# Reading the interface between a minibinder and a PKD domain protein

The target is a PKD domain-containing protein from Microbacteriaceae, and the sequence here may be just one domain of it. Its binding site combines strands with neighboring loops and short helices.

Target sequence: MVTLDDIARFRPAPGIQRMEPDGWVVVGLPANIYAIANAELVPGTLLELPAEVRFTPVGFRWDYGDGSTATLTTKGGTWRALGLSEFDPTPTSHIYRAPGSYTIRLSIVYRAEYRLEDGPFAPIAGTITLPANELHITAGGAKTVLVDRDCTVAPAGPGC

Starting minibinder, 89 residues: SLLNENLLLSNKHPLLMVMTDGDDVTLFEYSIEEEKTRVYTGKLREEDGRSVVDFENIRLEAVREGDRLRVKVYVDGELVIDAEQKLPI

In silico complex, binder last:
Amino acid sequence: MVTLDDIARFRPAPGIQRMEPDGWVVVGLPANIYAIANAELVPGTLLELPAEVRFTPVGFRWDYGDGSTATLTTKGGTWRALGLSEFDPTPTSHIYRAPGSYTIRLSIVYRAEYRLEDGPFAPIAGTITLPANELHITAGGAKTVLVDRDCTVAPAGPGC
Amino acid sequence: SLLNENLLLSNKHPLLMVMTDGDDVTLFEYSIEEEKTRVYTGKLREEDGRSVVDFENIRLEAVREGDRLRVKVYVDGELVIDAEQKLPI
């Protein structure tokens, strides 16, 4: 029976969080905070045999630094990748309600499976929670001046 | 000065926000394609009834035209943003 302790020397590449806009936030508008984390095969030696461990992200725990947290099952993505407009809410976005500096922390929860040589994958009971990078951000309130509108919506706007 | 508050100048390509602290002005430019923010700093000044800040190759000008705030942004001398917003009463 292979346990999480038996695979302690196997680790996925560190997960990454990013955000849009990068490093700054408009108070009252969604900040798009998302993760880059994929299933990963990690080769190594287990029970003195060639082995592979497959780590699969299954959970994302965000601490937004303003007292809010979220536990989610999706990594999200950029506005572009999600087919959304800038400042639209995303499945992983957050709205800050006060100006200030915040530190955003992410932990990623992984499930693990192993195989010996070219055998079938077997599950390993439990999960591993690993931190990603921190984001350090500046949030400011804004008097909104919207300047780049679609020409079909605002034909007299800039660039039309 | 007309740049005495934070302004969201563009909500599309690129995202642009101005934050002010006295005469110190910071321009945040987020490129969706590069997925990165560039940060510029400059000093606020008044010229001929306009609030002006220069950030390297970028110039921001704000002027009141009646009940509207008009904001222009130049990059390398080329006008790239020219927009108006009704001022709050």
């Amino acid at each position: 029976m292979v346990t999480l302790d038996d695979i302690a020397r196997f680790r996925p590449a560190p997960g990454i969080q990013r955000m849009e806009p990068d490093g700054w936030v408009v108070v009252g508008l969604p900040a798009n905070i998302y993760a880059i984390a994929n299933a990963e095969l990690v080769p190594g030696t287990l029970l003195e045999l060639p082995a592979e461990v497959r780590f699969t992200p299954v959970g994302f725990r965000w601490d937004y630094g303003d007292g809010s947290t979220a536990t989610l099952t999706t990594k999200g993505g950029t506005w572009r990748a999600l087919g959304l407009s800038e400042f639209d809410p995303t499945p992983t976005s957050h709205i800050y309600r006060a100006p200030g500096s915040y530190t955003i922390r992410l932990s990623i929860v992984y499930r693990a499976e192993y195989r010996l040589e070219d055998g079938p994958f077997a599950p390993i009971a439990g999960t591993i929670t690993l931190p990603a990078n921190e984001l350090h951000i500046t949030a400011g309130g804004a008097k909104t001046v919207l300047v780049d509108r679609d020409c079909t919506v605002a034909p007299a706007g800039p660039g039309c | 000065s007309l740049l005495n508050e934070n302004l969201l100048l563009s909500n599309k390509h690129p995202l642009l926000m101005v934050m002010t602290d006295g005469d110190d002005v910071t321009l945040f430019e987020y490129s969706i394609e590069e997925e990165k923010t560039r940060v510029y700093t400059g000093k606020l000044r008044e010229e001929d009834g306009r609030s002006v800040v220069d950030f390297e190759n970028i110039r921001l000008e704000a002027v009141r035209e009646g009940d509207r705030l008009r904001v222009k942004v130049y990059v390398d001398g080329e006008l790239v943003i020219d927009a108006e917003q009704k001022l709050p009463i």

The binder starts with its first strand paired against the target near V145, and its sheet lying across the target's W24. Each variant is built on the running best and compared with it. All structures and binding outcomes here are computed, and none is measured in a laboratory.

## M17->F

The binder's M17, on its second strand, rests against the target's W24, V26, G140 and A142. Does predicted binding rise with M17->F?

No, it stays about flat, and the starting design remains the running best. Phenylalanine reaches the same residues, although the binder's N6 loses a backbone hydrogen bond to the target's K143. This patch seems to accept either hydrophobic side chain.

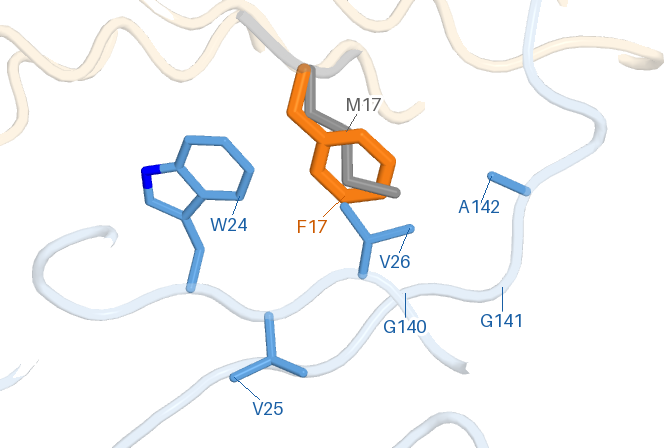
M17->F beside the target's W24, V26, G140 and A142, with the old side chain gray, the new one orange and target residues blue. In every panel, a dashed line is a polar contact in that particular model; the text goes by what most predictions agree on, which may be fewer bonds.

## N6->Y and K36->Y

The binder's loop residue N6 contacts the target's G141 and A142 and hydrogen-bonds to the backbone at G141 and K143. Binder K36, on the fourth strand, only grazes the target's D22. Do N6->Y and K36->Y help or harm?

They harm predicted binding badly, leaving no reliable pose. Tyrosine may be too bulky for asparagine's place against the backbone, but either substitution could be responsible.

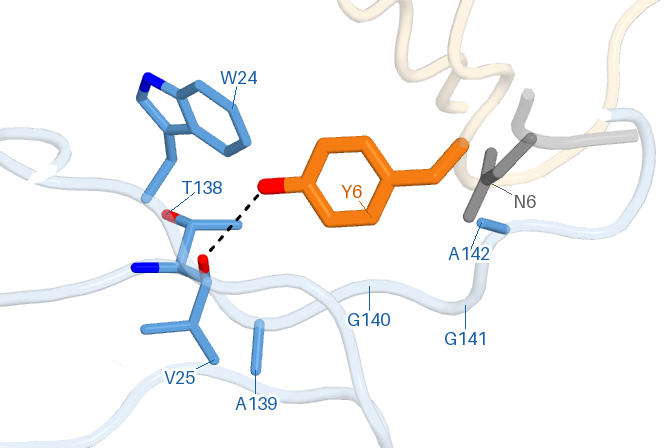
N6->Y near the target's G140, G141 and A142.

## E33->A

The binder's E33 reaches from a loop to form a salt bridge with the target's R80. What does E33->A do to binding?

It impairs predicted binding. Alanine makes no lasting target contact, and binder K12 and M17 lose touch with the target's D148 and A142, respectively. The missing charge pair is the likely cause.

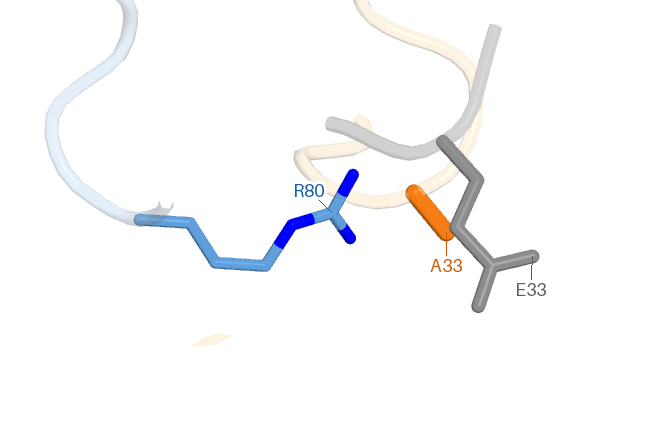
E33->A with the target's R80.

## Y30->W

On the binder's third strand, Y30 lies against the target's E20, P21, D22 and W24 and hydrogen-bonds to E20. Does Y30->W raise predicted binding?

Yes, it rises, and this variant becomes the running best. Tryptophan gives up the hydrogen bond but keeps those neighbors and adds the target's W79. The larger ring probably fills this partly aromatic site better. The whole pose also shifts, so the gain may not be purely local.

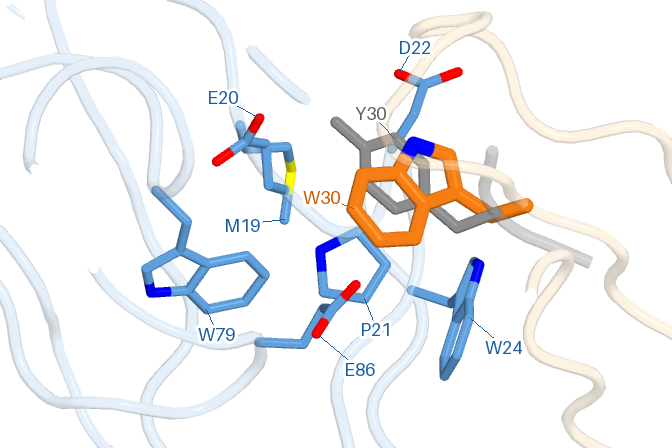
Y30->W among the target's E20, P21, D22, W24 and W79.

## W30->Y and E35->A

The binder's W30 now reaches the target's W79, while E35, on the fourth strand, forms a salt bridge with the target's R18. Do W30->Y and E35->A help or harm?

They do great harm to predicted binding. Tyrosine falls short of W79, and alanine merely brushes the target's D22. Undoing the tryptophan presumably explains part of the drop, and removing a polar side chain at 35 may add to it.

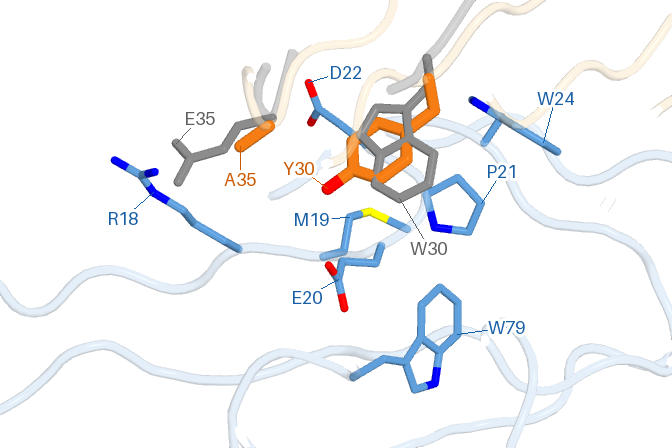
W30->Y and E35->A near the target's R18, E20, W24 and W79.

## L9->V and E35->L

The binder's L9, in its first strand, sits against the target's L146, and binder E35 still pairs with the target's R18. What do L9->V and E35->L do?

They sharply impair predicted binding. Valine barely reaches the target's L146, V147 and D148, while the new leucine only skims E20 and D22. A shorter side chain at 9 could matter, as could an oily one facing charged residues at 35.

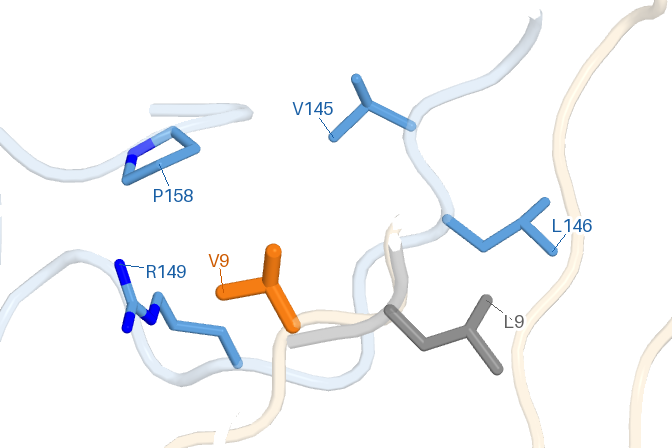
L9->V near the target's V145 and L146, with the old binder laid onto the new pose.

## L8->T and K12->Y

In the running best, the binder's L8 nestles among the target's W24, V26, F87 and V145, with backbone hydrogen bonds to T144 and L146. Binder K12, in a loop, hardly meets the target's D148. Does predicted binding rise with L8->T and K12->Y?

No, it falls steeply, and the model cannot place the binder with confidence. Small, polar threonine seems a poor match for that hydrophobic pocket, though the tyrosine may contribute.

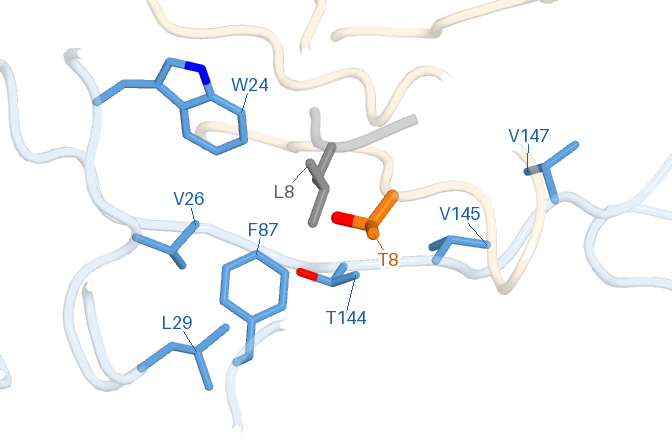
L8->T among the target's W24, V26, F87 and V145.

## F28->L and E33->K

The binder's F28, on the third strand, leans on the target's W24 and T138, and binder E33 pairs with the target's R80. Do F28->L and E33->K help or harm?

The predicted harm is severe, and no dependable pose emerges. Leucine removes an aromatic ring beside W24, while lysine puts positive charge near an arginine. Both are plausible causes, and the second fits the earlier result with E33->A.

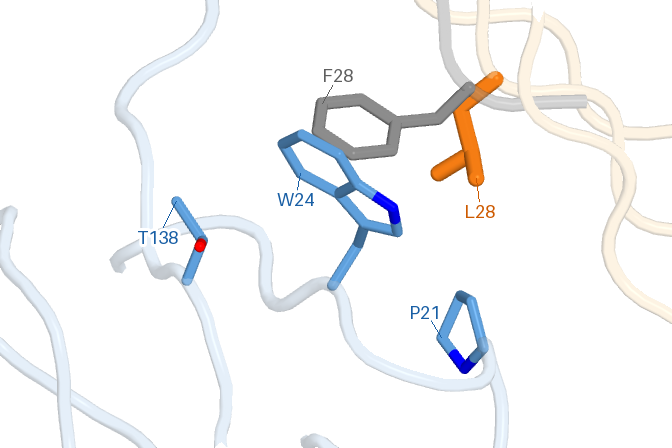
F28->L beside the target's P21, W24 and T138.

## N6->Q and F28->I

The binder's N6 hydrogen-bonds to the backbone of the target's G141, and binder F28 contacts the target's W24 and T138. What happens with N6->Q and F28->I?

Predicted binding is greatly impaired, again without a trustworthy pose. Glutamine may overshoot the backbone partner, and isoleucine lacks phenylalanine's flat face. Both positions have featured in earlier losses, but neither has been changed alone.

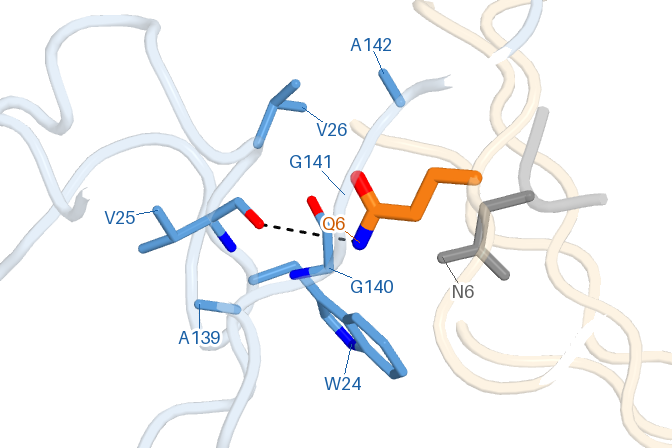
N6->Q near the target's G140, G141 and A142.

## L8->I

The binder's L8 both fills the pocket at the target's W24, V26, F87 and V145 and pairs with the target's backbone. Does predicted binding rise with L8->I alone?

No, it falls a long way. Isoleucine keeps only the V26 contact, and the backbone bonds to T144 and L146 disappear. Since the two side chains are isomers, shape is the likely issue. Isoleucine, like the threonine tried earlier, branches next to the backbone, which may not suit this pocket.

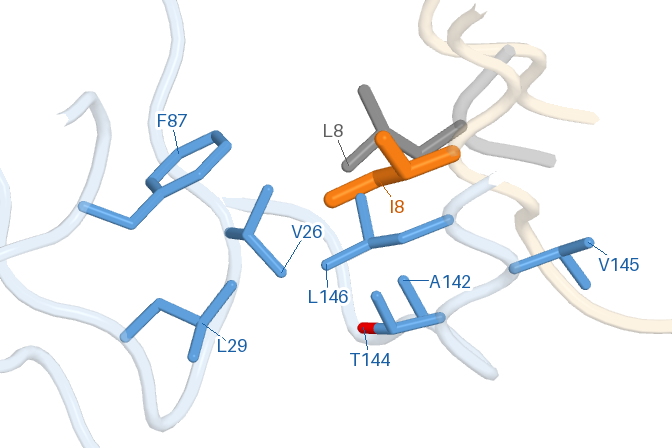
L8->I near the target's V26, F87, T144 and L146.

## L9->I and P14->T

The binder's L9 touches the target's L146, while binder P14, in the second strand, has no consistent target contact. Do L9->I and P14->T help or harm?

They help predicted binding, and both carry forward into the new running best. Isoleucine only grazes the target's V145, and threonine makes no steady contact, so the contacts offer little explanation. Replacing proline might favor the binder's own strand, but the two effects cannot be separated.

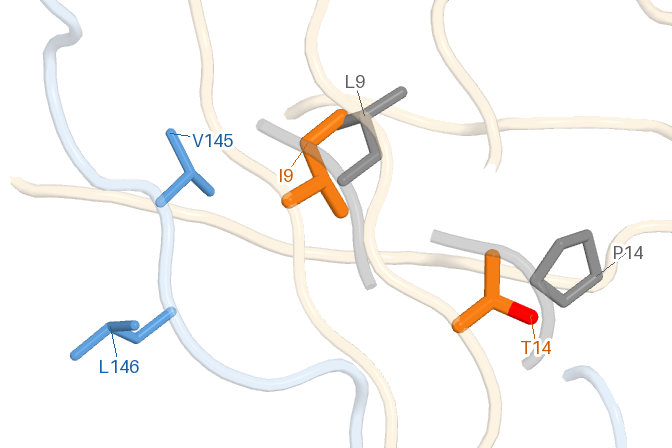
L9->I beside the target's V145 and L146.

## I32->L and T37->K

The binder's loop residue I32 contacts the target's W79, R80 and E86. Binder T37, on the fourth strand, hydrogen-bonds with the target's D22 and W24. What do I32->L and T37->K do?

They impair predicted binding heavily, and no convincing pose remains. Lysine probably cannot reproduce threonine's short-range hydrogen bonds, even beside an acidic residue. The altered shape at 32 may also matter.

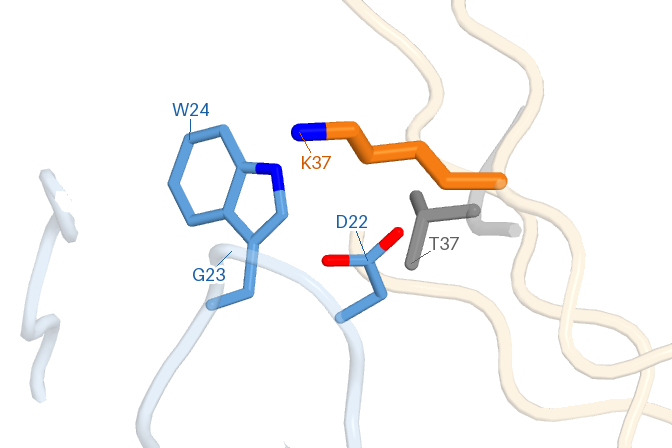
T37->K beside the target's D22, G23 and W24.

## E84->D

The binder's E84, on its ninth strand, just brushes the target's V145. Does E84->D raise predicted binding?

No, it stays roughly level, and the running best is unchanged. Aspartate brushes the target's L146 instead. Shortening a barely engaged side chain while keeping its charge apparently makes little difference.

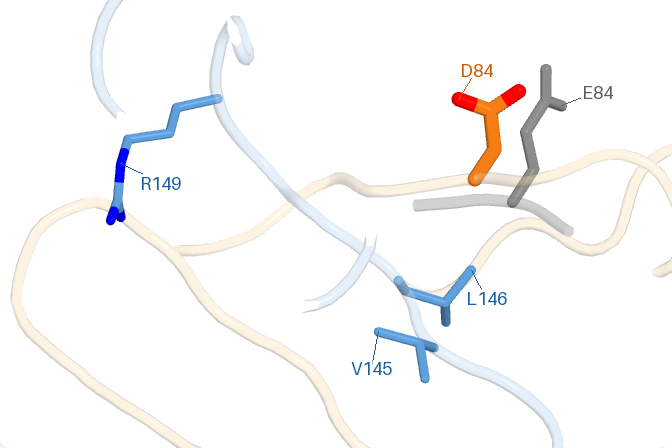
E84->D near the target's V145, L146 and R149.

## M17->G and M19->L

The binder's M17 covers the target's W24, V26, G140 and A142, and binder M19, on the same strand, meets the target's T138. Do M17->G and M19->L help or harm?

They harm predicted binding greatly, and the pose becomes uncertain. Glycine removes the bulk that both methionine and phenylalanine supply, and may loosen the strand. That makes it the likelier cause, although M19->L is untested alone.

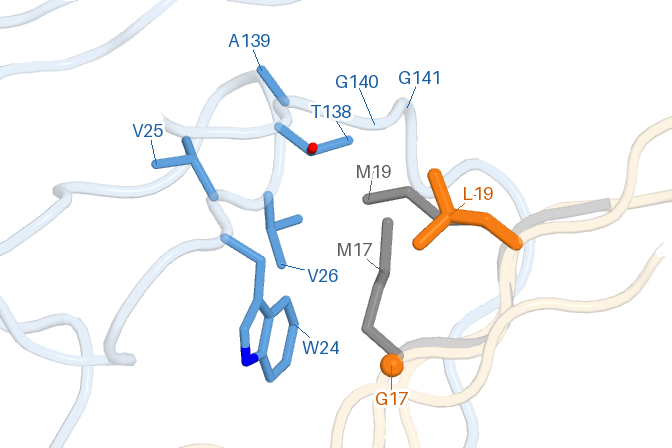
M17->G and M19->L near the target's W24, V26, T138 and G140.

## E29->I and E35->Q

The binder's E29, on the third strand, has no stable target contact, while binder E35 forms its salt bridge with the target's R18. What do E29->I and E35->Q do?

They enhance predicted binding, and both are kept. Glutamine trades R18 for a hydrogen bond with the target's E20, and binder N11 gains one with the target's D148. The salt bridge thus looks dispensable, and a neutral polar group may suit the acidic E20 better than glutamate, alanine or leucine does. Isoleucine stays off the target but could steady its strand, so credit remains uncertain.

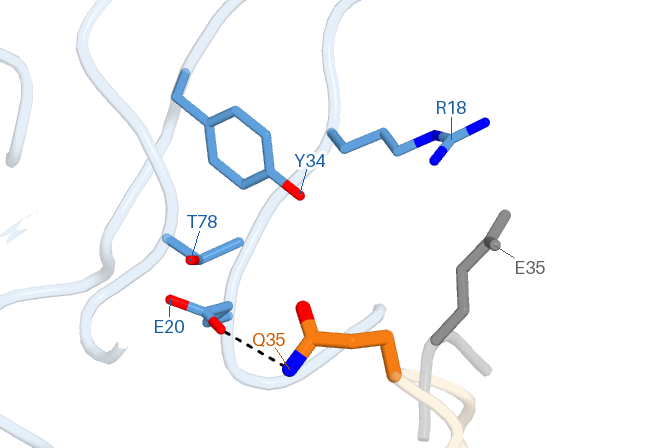
E35->Q near the target's R18 and E20.

## What this target wants

The overall best design carries L9->I, P14->T, E29->I, Y30->W and E35->Q. It is predicted to bind far better than the start, with a confidently modelled interface.

Final sequence: SLLNENLLISNKHTLLMVMTDGDDVTLFIWSIEEQKTRVYTGKLREEDGRSVVDFENIRLEAVREGDRLRVKVYVDGELVIDAEQKLPI

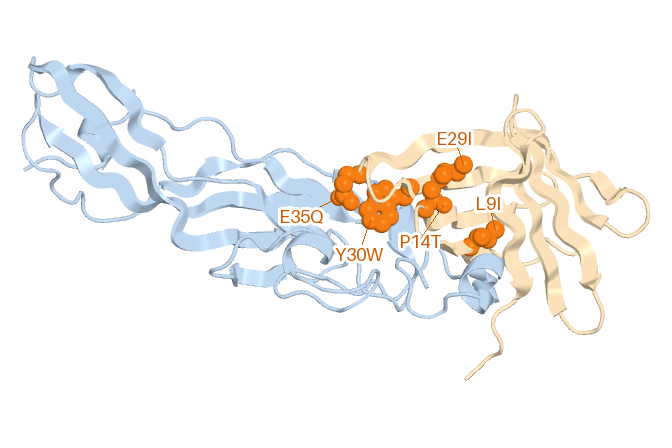
The final complex, with the target pale blue, the binder pale orange and side chains that differ from the start as orange spheres.

The predictions favor backbone pairing along the target's T144 to R149, supplied by binder L8, S10, D82, E84 and K86, together with hydrophobic cover around the target's W24. The best-supported side chains on the binder are leucine at 8, tryptophan at 30, and methionine or phenylalanine at 17.

Evidence from paired substitutions leans toward the binder keeping an aromatic ring at 28, short hydrogen-bonding residues at 6 and 37, and a polar residue such as glutamine at 35. Glutamate is favored over alanine at 33, although its salt bridge is not among the final modelled contacts.

The clearest substitution to avoid is L8->I. More tentatively, the predictions discourage glycine at binder position 17, positive charge at 33, nonpolar residues at 35 and long side chains at 6 or 37.